# A nanobody against the CRISPR protein Csm2

A glutamate in a loop of Csm2, a bacterial CRISPR system Cms protein, sat among four side chains of the starting nanobody, two basic and two offering nonpolar surface. Every structure here, and every gain or loss in binding, was a computational estimate and not a measurement.

Target sequence: MTVFNLWKDREKGLIDPLLFSETAEKFAREIGGEGKKGRNLNKGTQLRRFFDEIVRLQSQAKNDAEKWSNLLPYIHMLVSKAAYAEGRKLVSSSFVDLIKSGINQIETPRDLNVFTNFFESFMGFYKLYGPN

Starting nanobody: QVQLQESGGGLVQPGGSLRLSCAASGSISGIHKMGWYRQTPGNQRELVATISFLGVPLYADSLKGRFTISRENAENTVYLQMNSLKPEDTAIYYCKYVLYLSGPGAERYWGQGTQVTVSS

Backbone model:
């Protein structure tokens, strides 16, 4: 299920100017709200683990651009990790859908950079809307 | 050098079904994502579905679960099963291949398109 787009116009290299603001806040409100209703659901520390892994992969892509295709299985492994966390009731299906939609759009290192920035913005808003 | 050939389009009555297929030929090596897009006159191509190299599907929200994407890696073929077709599904359907490169970058290939018309 597609829940957001990284690019407003990929051919022109145009990121939606609201991606890191209104869009990130909207998902933080939704996922945070679900977390406040559940026990141990969508905790900030749990979501932080996914963000930290994305940042680590972004750093590896910058350090070894010639091996980009070697990173793709590990980038896509985040989808299975999110599904596993969902099965353990640690994250909601809304968070899994966010991960699926973002990971599916990552075709080049530039896409990974945009998604990482979106996730960073999301985590910033999550401080406001997530469960304690 | 990848070439894509769609098939399975045509005229169908509302409520009917069609199965699109897209076979890739040429030198295909490495990791690749496959997908389907559609386009109506005067509009941009819109995503219908993609399927990752791990077989994970992603669908546009507007499809309401009526479509199923699948892939057969041995034949480098992607399928789109379209059920409960509606007149608003009328469009040219394009398959897309994204071949991930060893270095930074991707190669993107489009098929020529196949017309799907849903009309009574």

Numbering runs sequentially along each chain, without an antibody scheme. The glutamate was the target's Glu107, which formed salt bridges with the binder's Lys33 and Arg108 and lay against its Val98 and Tyr100. The binder's CDR2 loop covered a helical surface that included the target's His76 and Asn104, while CDR3 reached the target's Ala65, Glu66 and Ser69.

## Step 1: Pro104→Gly + Gly105→Arg

Carrying Pro104→Gly + Gly105→Arg in CDR3, the nanobody was predicted to bind more strongly than the start. The proline had rested on the target's Ala65 and Pro109, whereas both new residues only grazed the target. Elsewhere, the binder's Asp61 gained a hydrogen bond to the backbone of the target's Thr2, and its Ile31 left the target's Pro73. A more flexible loop may have let the binder settle differently. Both substitutions were kept.

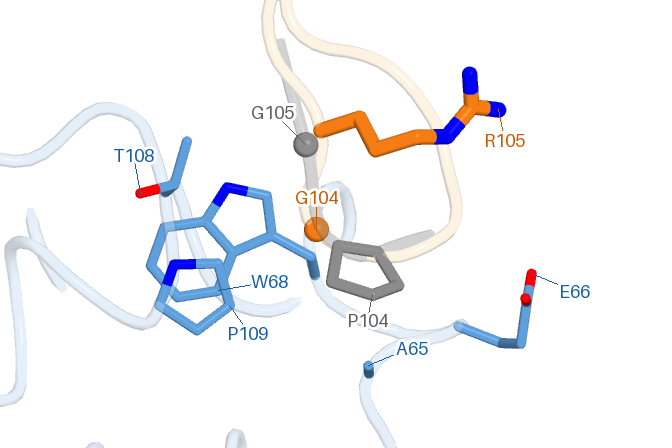
Pro104→Gly + Gly105→Arg near the target's Ala65, Thr108 and Pro109, with old side chains gray, new ones orange and target residues blue. Each close-up shows one of several predicted models, with close polar atoms joined by dashes; the text goes by what most predictions agree on, which may be fewer bonds.

## Step 2: Ser102→Pro + Arg108→Lys

For Ser102→Pro + Arg108→Lys, computed affinity fell far below that of the best design so far, and no reliable pose emerged. In CDR3, Ser102 had only brushed the target's Glu66, but Arg108 had paired with its Glu107. Lysine keeps the charge with less reach, and proline restricts the backbone; either could have mattered.

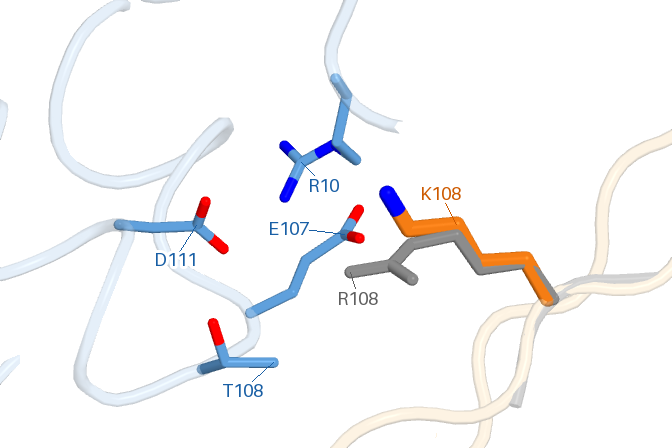
Arg108→Lys laid onto the earlier pose, near the target's Arg10 and Glu107.

## Step 3: Leu54→Tyr + Leu58→Val

With Leu54→Tyr + Leu58→Val in CDR2, predicted binding weakened sharply and the complex became uncertain. Leu54 had skimmed the target's His76, and Leu58 had lain against its Lys100 and Asn104. One side chain grew and the other shrank, but there were no dependable new contacts to explain the loss.

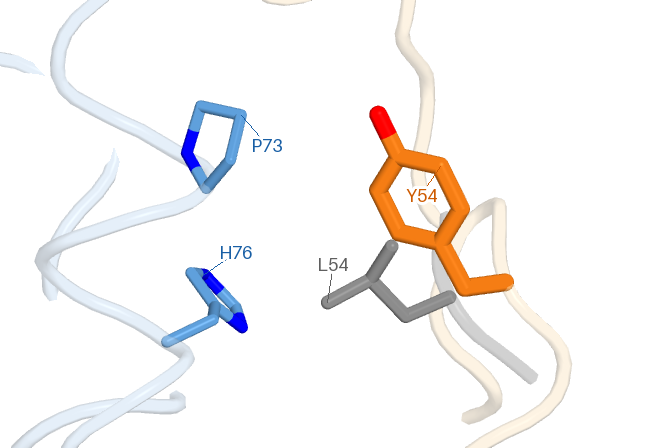
Leu54→Tyr laid onto the earlier pose, beside the target's Pro73 and His76.

## Step 4: Pro57→Ile + Leu58→Val

The modelled effect of Pro57→Ile + Leu58→Val was unfavorable. Within CDR2, Val58 kept the leucine's contacts with the target's Lys100 and Asn104, and Ile57 stayed as peripheral as the proline. The binder's Val56 gained the target's Val79, while its Arg108 drew away from the target's Arg10. These shifts did not account for the decline.

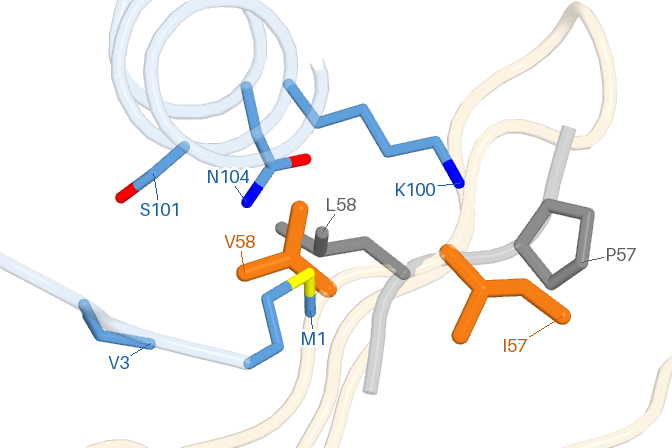
Pro57→Ile + Leu58→Val near the target's Met1, Lys100 and Asn104.

## Step 5: Val56→Phe + Val98→Asn

Within the binder, Val56→Phe + Val98→Asn greatly decreased predicted affinity, leaving no trustworthy pose. Val56 in CDR2 had been in faint contact with the target's Val79, and Val98 in CDR3 had sat against its Glu107. The ring may have lacked room, or the polar amide may have replaced useful nonpolar surface.

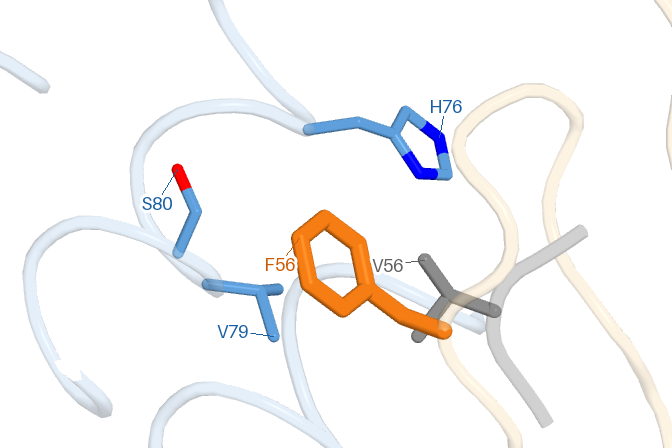
Val56→Phe near the target's His76, Val79 and Ser80.

## Step 6: Thr50→Glu + Tyr100→Leu

Swapping in Thr50→Glu + Tyr100→Leu was expected to leave a much weaker binder, with no settled placement. Thr50 in CDR2 had hydrogen-bonded to the target's Asn104, and Tyr100 in CDR3 had spanned its Leu72 and Glu107. Glutamate added length and charge, while leucine gave up the broad aromatic face.

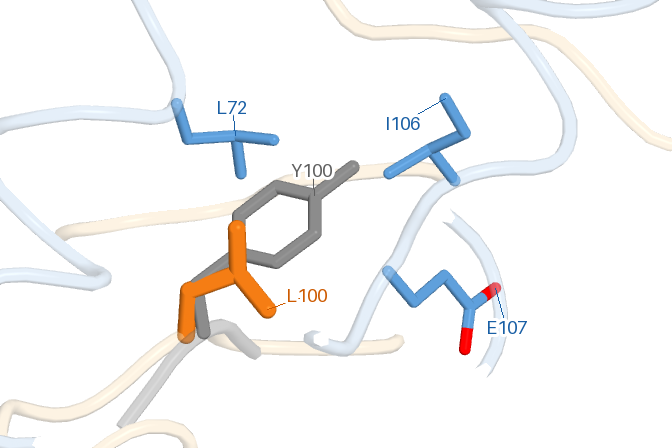
Tyr100→Leu near the target's Leu72, Ile106 and Glu107.

## Step 7: Phe53→Pro + Tyr100→Ile + Arg108→Leu

Carrying Phe53→Pro + Tyr100→Ile + Arg108→Leu, the nanobody was predicted to be far weaker and could not be placed reliably. Phe53 in CDR2 had covered the target's Leu72, Pro73 and His76. Two aromatic rings and a salt bridge to the target's Glu107 went at once, so the cost could not be apportioned.

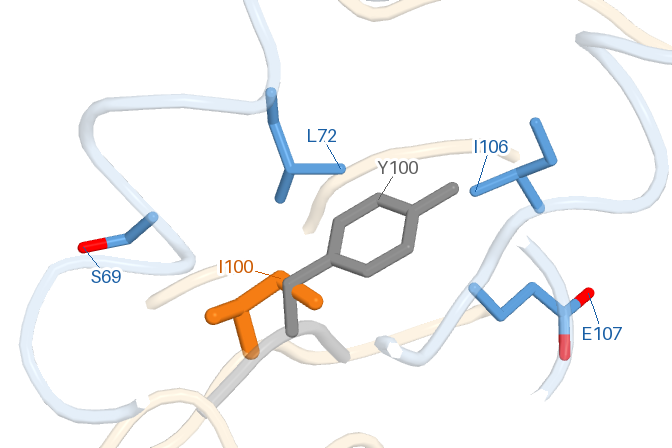
Tyr100→Ile laid onto the earlier pose, near the target's Ser69, Leu72 and Glu107.

## Step 8: Thr50→Gln + Val56→Thr + Tyr100→Arg

For Thr50→Gln + Val56→Thr + Tyr100→Arg, computed affinity dropped steeply, without a credible complex. Arginine could in principle pair with the target's Glu107, but would be a poor substitute for tyrosine against its Leu72. The other substitutions lengthened the partner of the target's Asn104 and put a hydroxyl near its Val79.

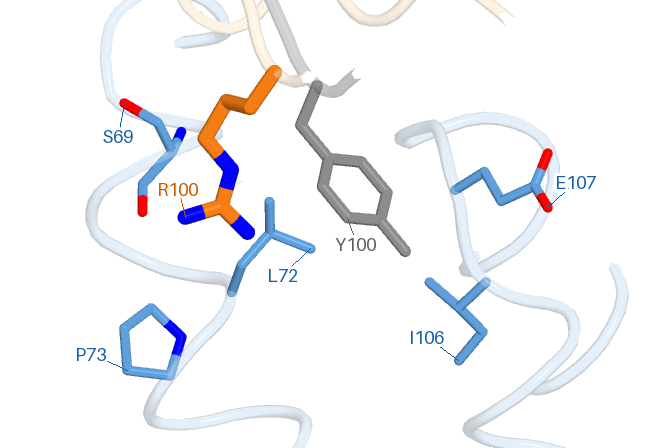
Tyr100→Arg laid onto the earlier pose, near the target's Leu72, Pro73 and Glu107.

## Step 9: Ser52→Thr + Leu58→Thr

With Ser52→Thr + Leu58→Thr in CDR2, modelled binding deteriorated badly and the pose was unresolved. Ser52 had lain at the edge of the target's His76, where an extra methyl might not fit. Thr58 offered less nonpolar surface than leucine to the target's Lys100 and Asn104.

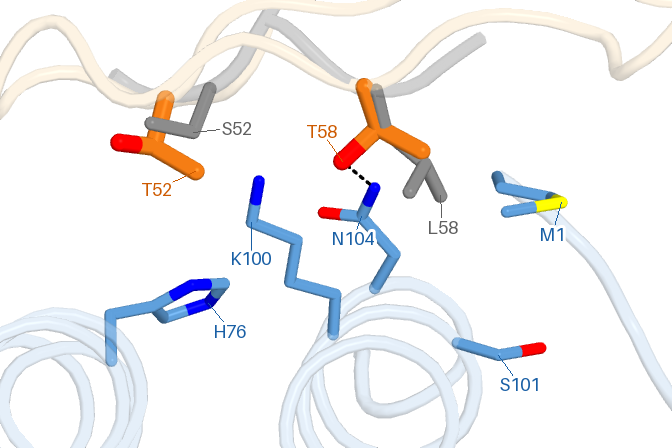
Ser52→Thr + Leu58→Thr near the target's His76, Lys100 and Asn104.

## Step 10: Phe53→Pro + Leu54→Tyr + Leu58→Val

The predicted effect of Phe53→Pro + Leu54→Tyr + Leu58→Val was favorable, and all three were carried forward. Pro53 gave up most of the phenylalanine's contacts, but Tyr54 now rested on the target's His76, and Val58 reached its Met1, Lys100, Ser101 and Asn104. The binder's Val56 settled on the target's Val79 and Lys100 and formed a backbone hydrogen bond to its Asn104, while the binder's Thr50 lost its bond to that asparagine.

This variant differed from step 3 only by Pro53, so the proline made the difference alongside Tyr54 and Val58. It may have reshaped CDR2 or cleared space for the neighboring ring.

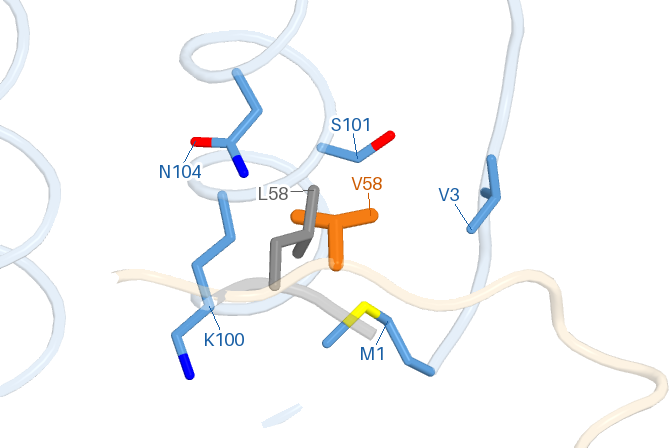
Leu58→Val near the target's Met1, Lys100, Ser101 and Asn104.

## Step 11: Tyr54→Ser + Tyr100→Trp

In the binder, Tyr54→Ser + Tyr100→Trp cut predicted affinity far below that of the new best design, and no convincing pose remained. Serine removed the ring lying on the target's His76. Tryptophan kept position 100 aromatic but may have been too bulky beside the target's Leu72 and Glu107.

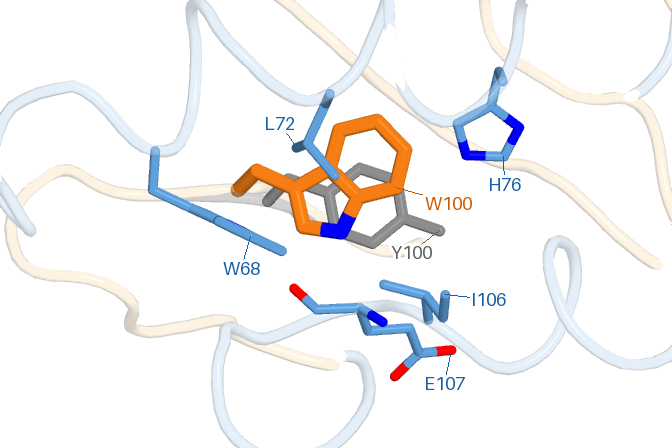
Tyr100→Trp near the target's Trp68, Leu72 and Glu107.

## Step 12: Val56→Trp + Arg108→Lys

Swapping in Val56→Trp + Arg108→Lys gave a far weaker binder in the calculation, with its position in doubt. Val56 had fitted against the target's Val79 and Lys100, and an indole could have displaced its backbone from the target's Asn104. Lysine again altered the partner of the target's Glu107.

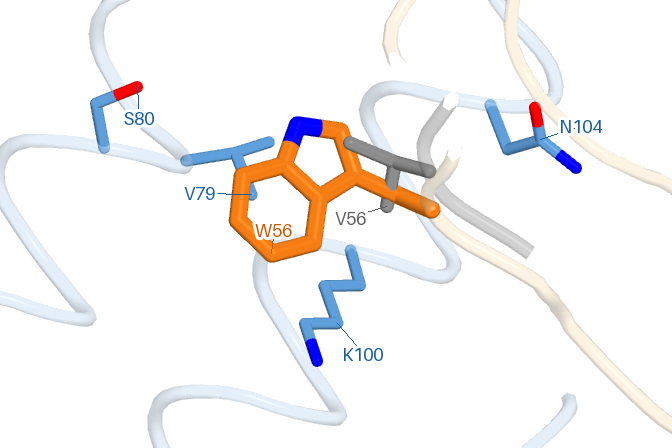
Val56→Trp near the target's Val79, Lys100 and Asn104.

## Step 13: Lys33→Asn + Ser52→Asn + Gly103→Asp

Carrying Lys33→Asn + Ser52→Asn + Gly103→Asp, the nanobody was expected to bind much more weakly, and its placement was unreliable. Lys33 in CDR1 had linked the target's Glu107 with the backbone of its Asn104, which a short, neutral asparagine would struggle to do. Ser52 and Gly103 had made only slight contacts, the glycine near the target's acidic Glu66.

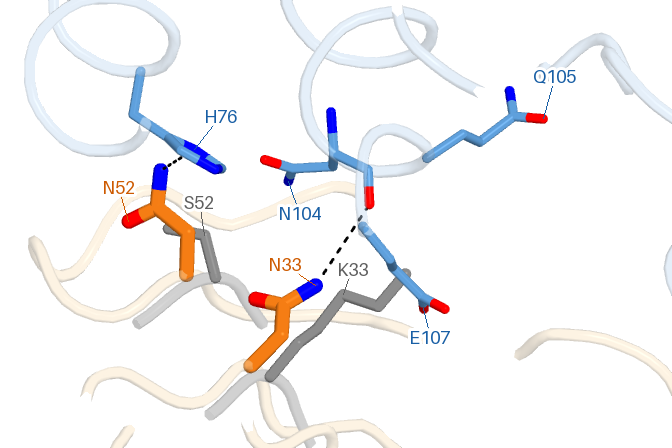
Lys33→Asn + Ser52→Asn near the target's His76, Asn104 and Glu107.

## Step 14: Ser52→His + Arg105→Lys

For Ser52→His + Arg105→Lys, computed affinity decreased greatly, although a pose was obtained. His52 lay against the target's His76 and hydrogen-bonded to it, while Lys105 stayed marginal. The binder's Thr50 regained the target's Asn104, and its Lys96 paired with the target's Glu107. However, the binder's Val56 lost both the target's Val79 and the backbone bond to Asn104. The histidine may have gained its contacts by pushing the rest of CDR2 out of place.

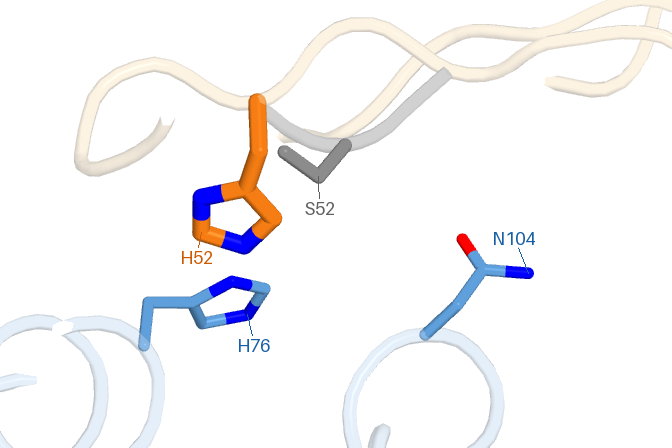
Ser52→His beside the target's His76 and Asn104.

## Step 15: Thr50→Arg + Ser52→Glu

With Thr50→Arg + Ser52→Glu, predicted binding fell heavily and no dependable complex formed. Both small CDR2 residues had lightly touched the target's Asn104, and Ser52 also its His76. Long, charged replacements may have crowded this surface, which offered neither an obvious salt bridge.

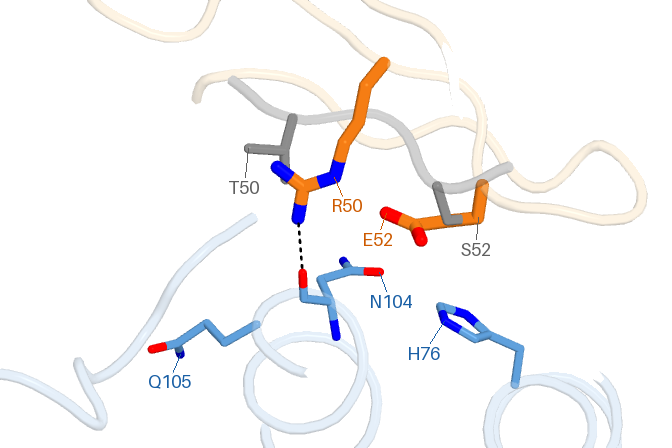
Thr50→Arg + Ser52→Glu near the target's His76, Asn104 and Gln105.

## Step 16: Val98→Ile + Ala106→Asn

The computed effect of Val98→Ile + Ala106→Asn in CDR3 was strongly unfavorable, with the pose undetermined. Val98 had pressed against the target's Glu107, and Ala106 had grazed its Glu107 and Thr108. Both enlargements were modest, which suggested little spare room around the glutamate.

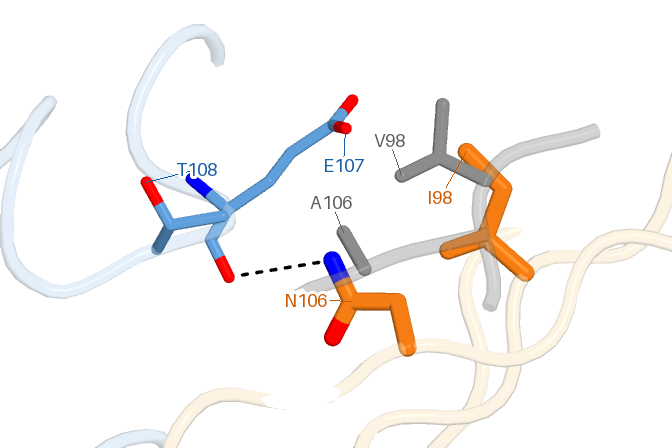
Val98→Ile + Ala106→Asn beside the target's Glu107 and Thr108.

## Step 17: Val56→Ile + Ala106→Phe

Within the binder, Val56→Ile + Ala106→Phe greatly lowered modelled affinity and left the docking uncertain. Isoleucine added just one carbon against the target's Val79 and Lys100, whereas phenylalanine added a whole ring near its Glu107 and Thr108. Crowding at either place was plausible.

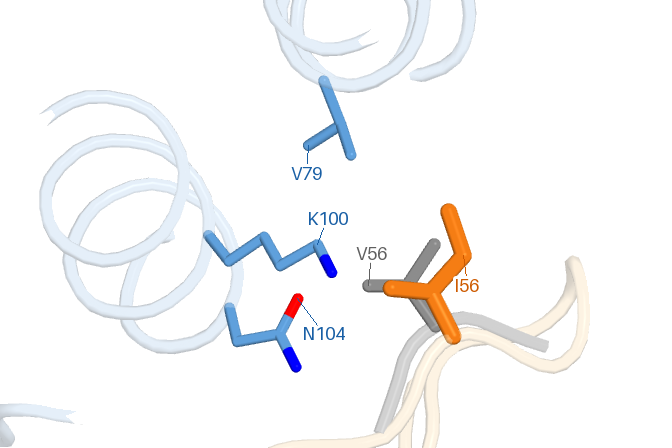
Val56→Ile laid onto the earlier pose, near the target's Val79, Lys100 and Asn104.

## Step 18: Tyr59→Ile + Ser102→Asp

Swapping in Tyr59→Ile + Ser102→Asp was predicted to yield a stronger binder, and both were kept. In CDR3, Ser102 had only skirted the target's Glu66 and Ser69. Asp102 lay against the target's Glu66 and Lys67 and hydrogen-bonded to Ser69 and the backbones of Trp68 and Ser69. A short carboxylate suits exposed backbone amides at the start of a helix, which may explain the gain. Ile59 in CDR2 remained peripheral, though its share was not isolated.

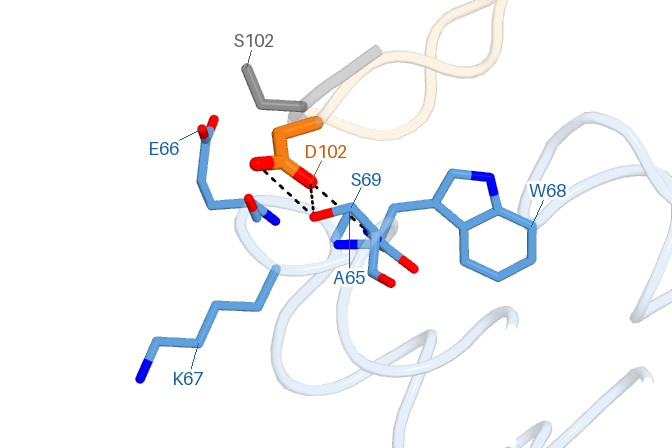
Ser102→Asp near the target's Glu66, Lys67, Trp68 and Ser69.

## What the predictions favor against Csm2

The design from step 18 was the best overall, with a confidently modelled interface and far better predicted binding than the start.

Final nanobody: QVQLQESGGGLVQPGGSLRLSCAASGSISGIHKMGWYRQTPGNQRELVATISPYGVPVIADSLKGRFTISRENAENTVYLQMNSLKPEDTAIYYCKYVLYLDGGRAERYWGQGTQVTVSS

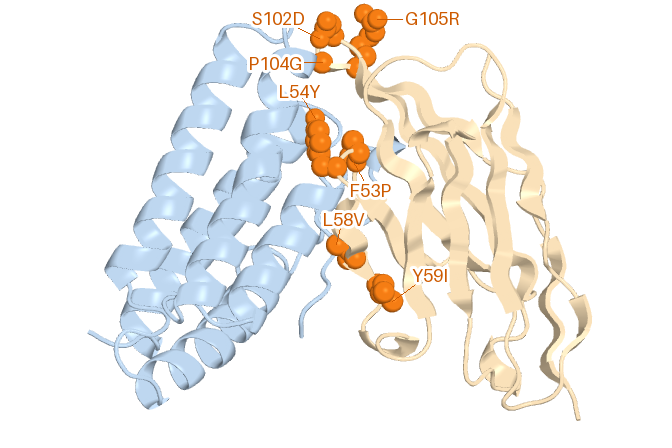
The whole final complex, with the target pale blue, the binder pale orange and side chains that differ from the start as orange spheres.

Around the target's Glu107, the predictions favored keeping the binder's Lys33 and Arg108 for salt bridges, a compact Val98, and Tyr100 reaching across to the target's Leu72. Every variant that replaced one of these fared far worse, although each also carried other substitutions.

On the helical surface, they favored a CDR2 with Pro53, the Tyr54 ring against the target's Pro73 and His76, and small nonpolar side chains at 56 and 58 against its Val79, Lys100, Ser101 and Asn104. Tyr54 and Val58 were favorable as a pair only once Pro53 joined them.

In CDR3, they favored Asp102 as a hydrogen-bond acceptor at the target's Trp68 and Ser69, followed by two glycines whose backbones bonded to its Ala65. The binder's framework contributed too, with Asp61 bonding to the backbone of the target's Thr2 and Val3, and Lys64 pairing with its Asp97.

The predictions argued against larger side chains at binder positions 50, 52, 56 and 106, against removing the positive charges around the target's Glu107, and against gaining a local hydrogen bond at the expense of the fit of CDR2 as a whole.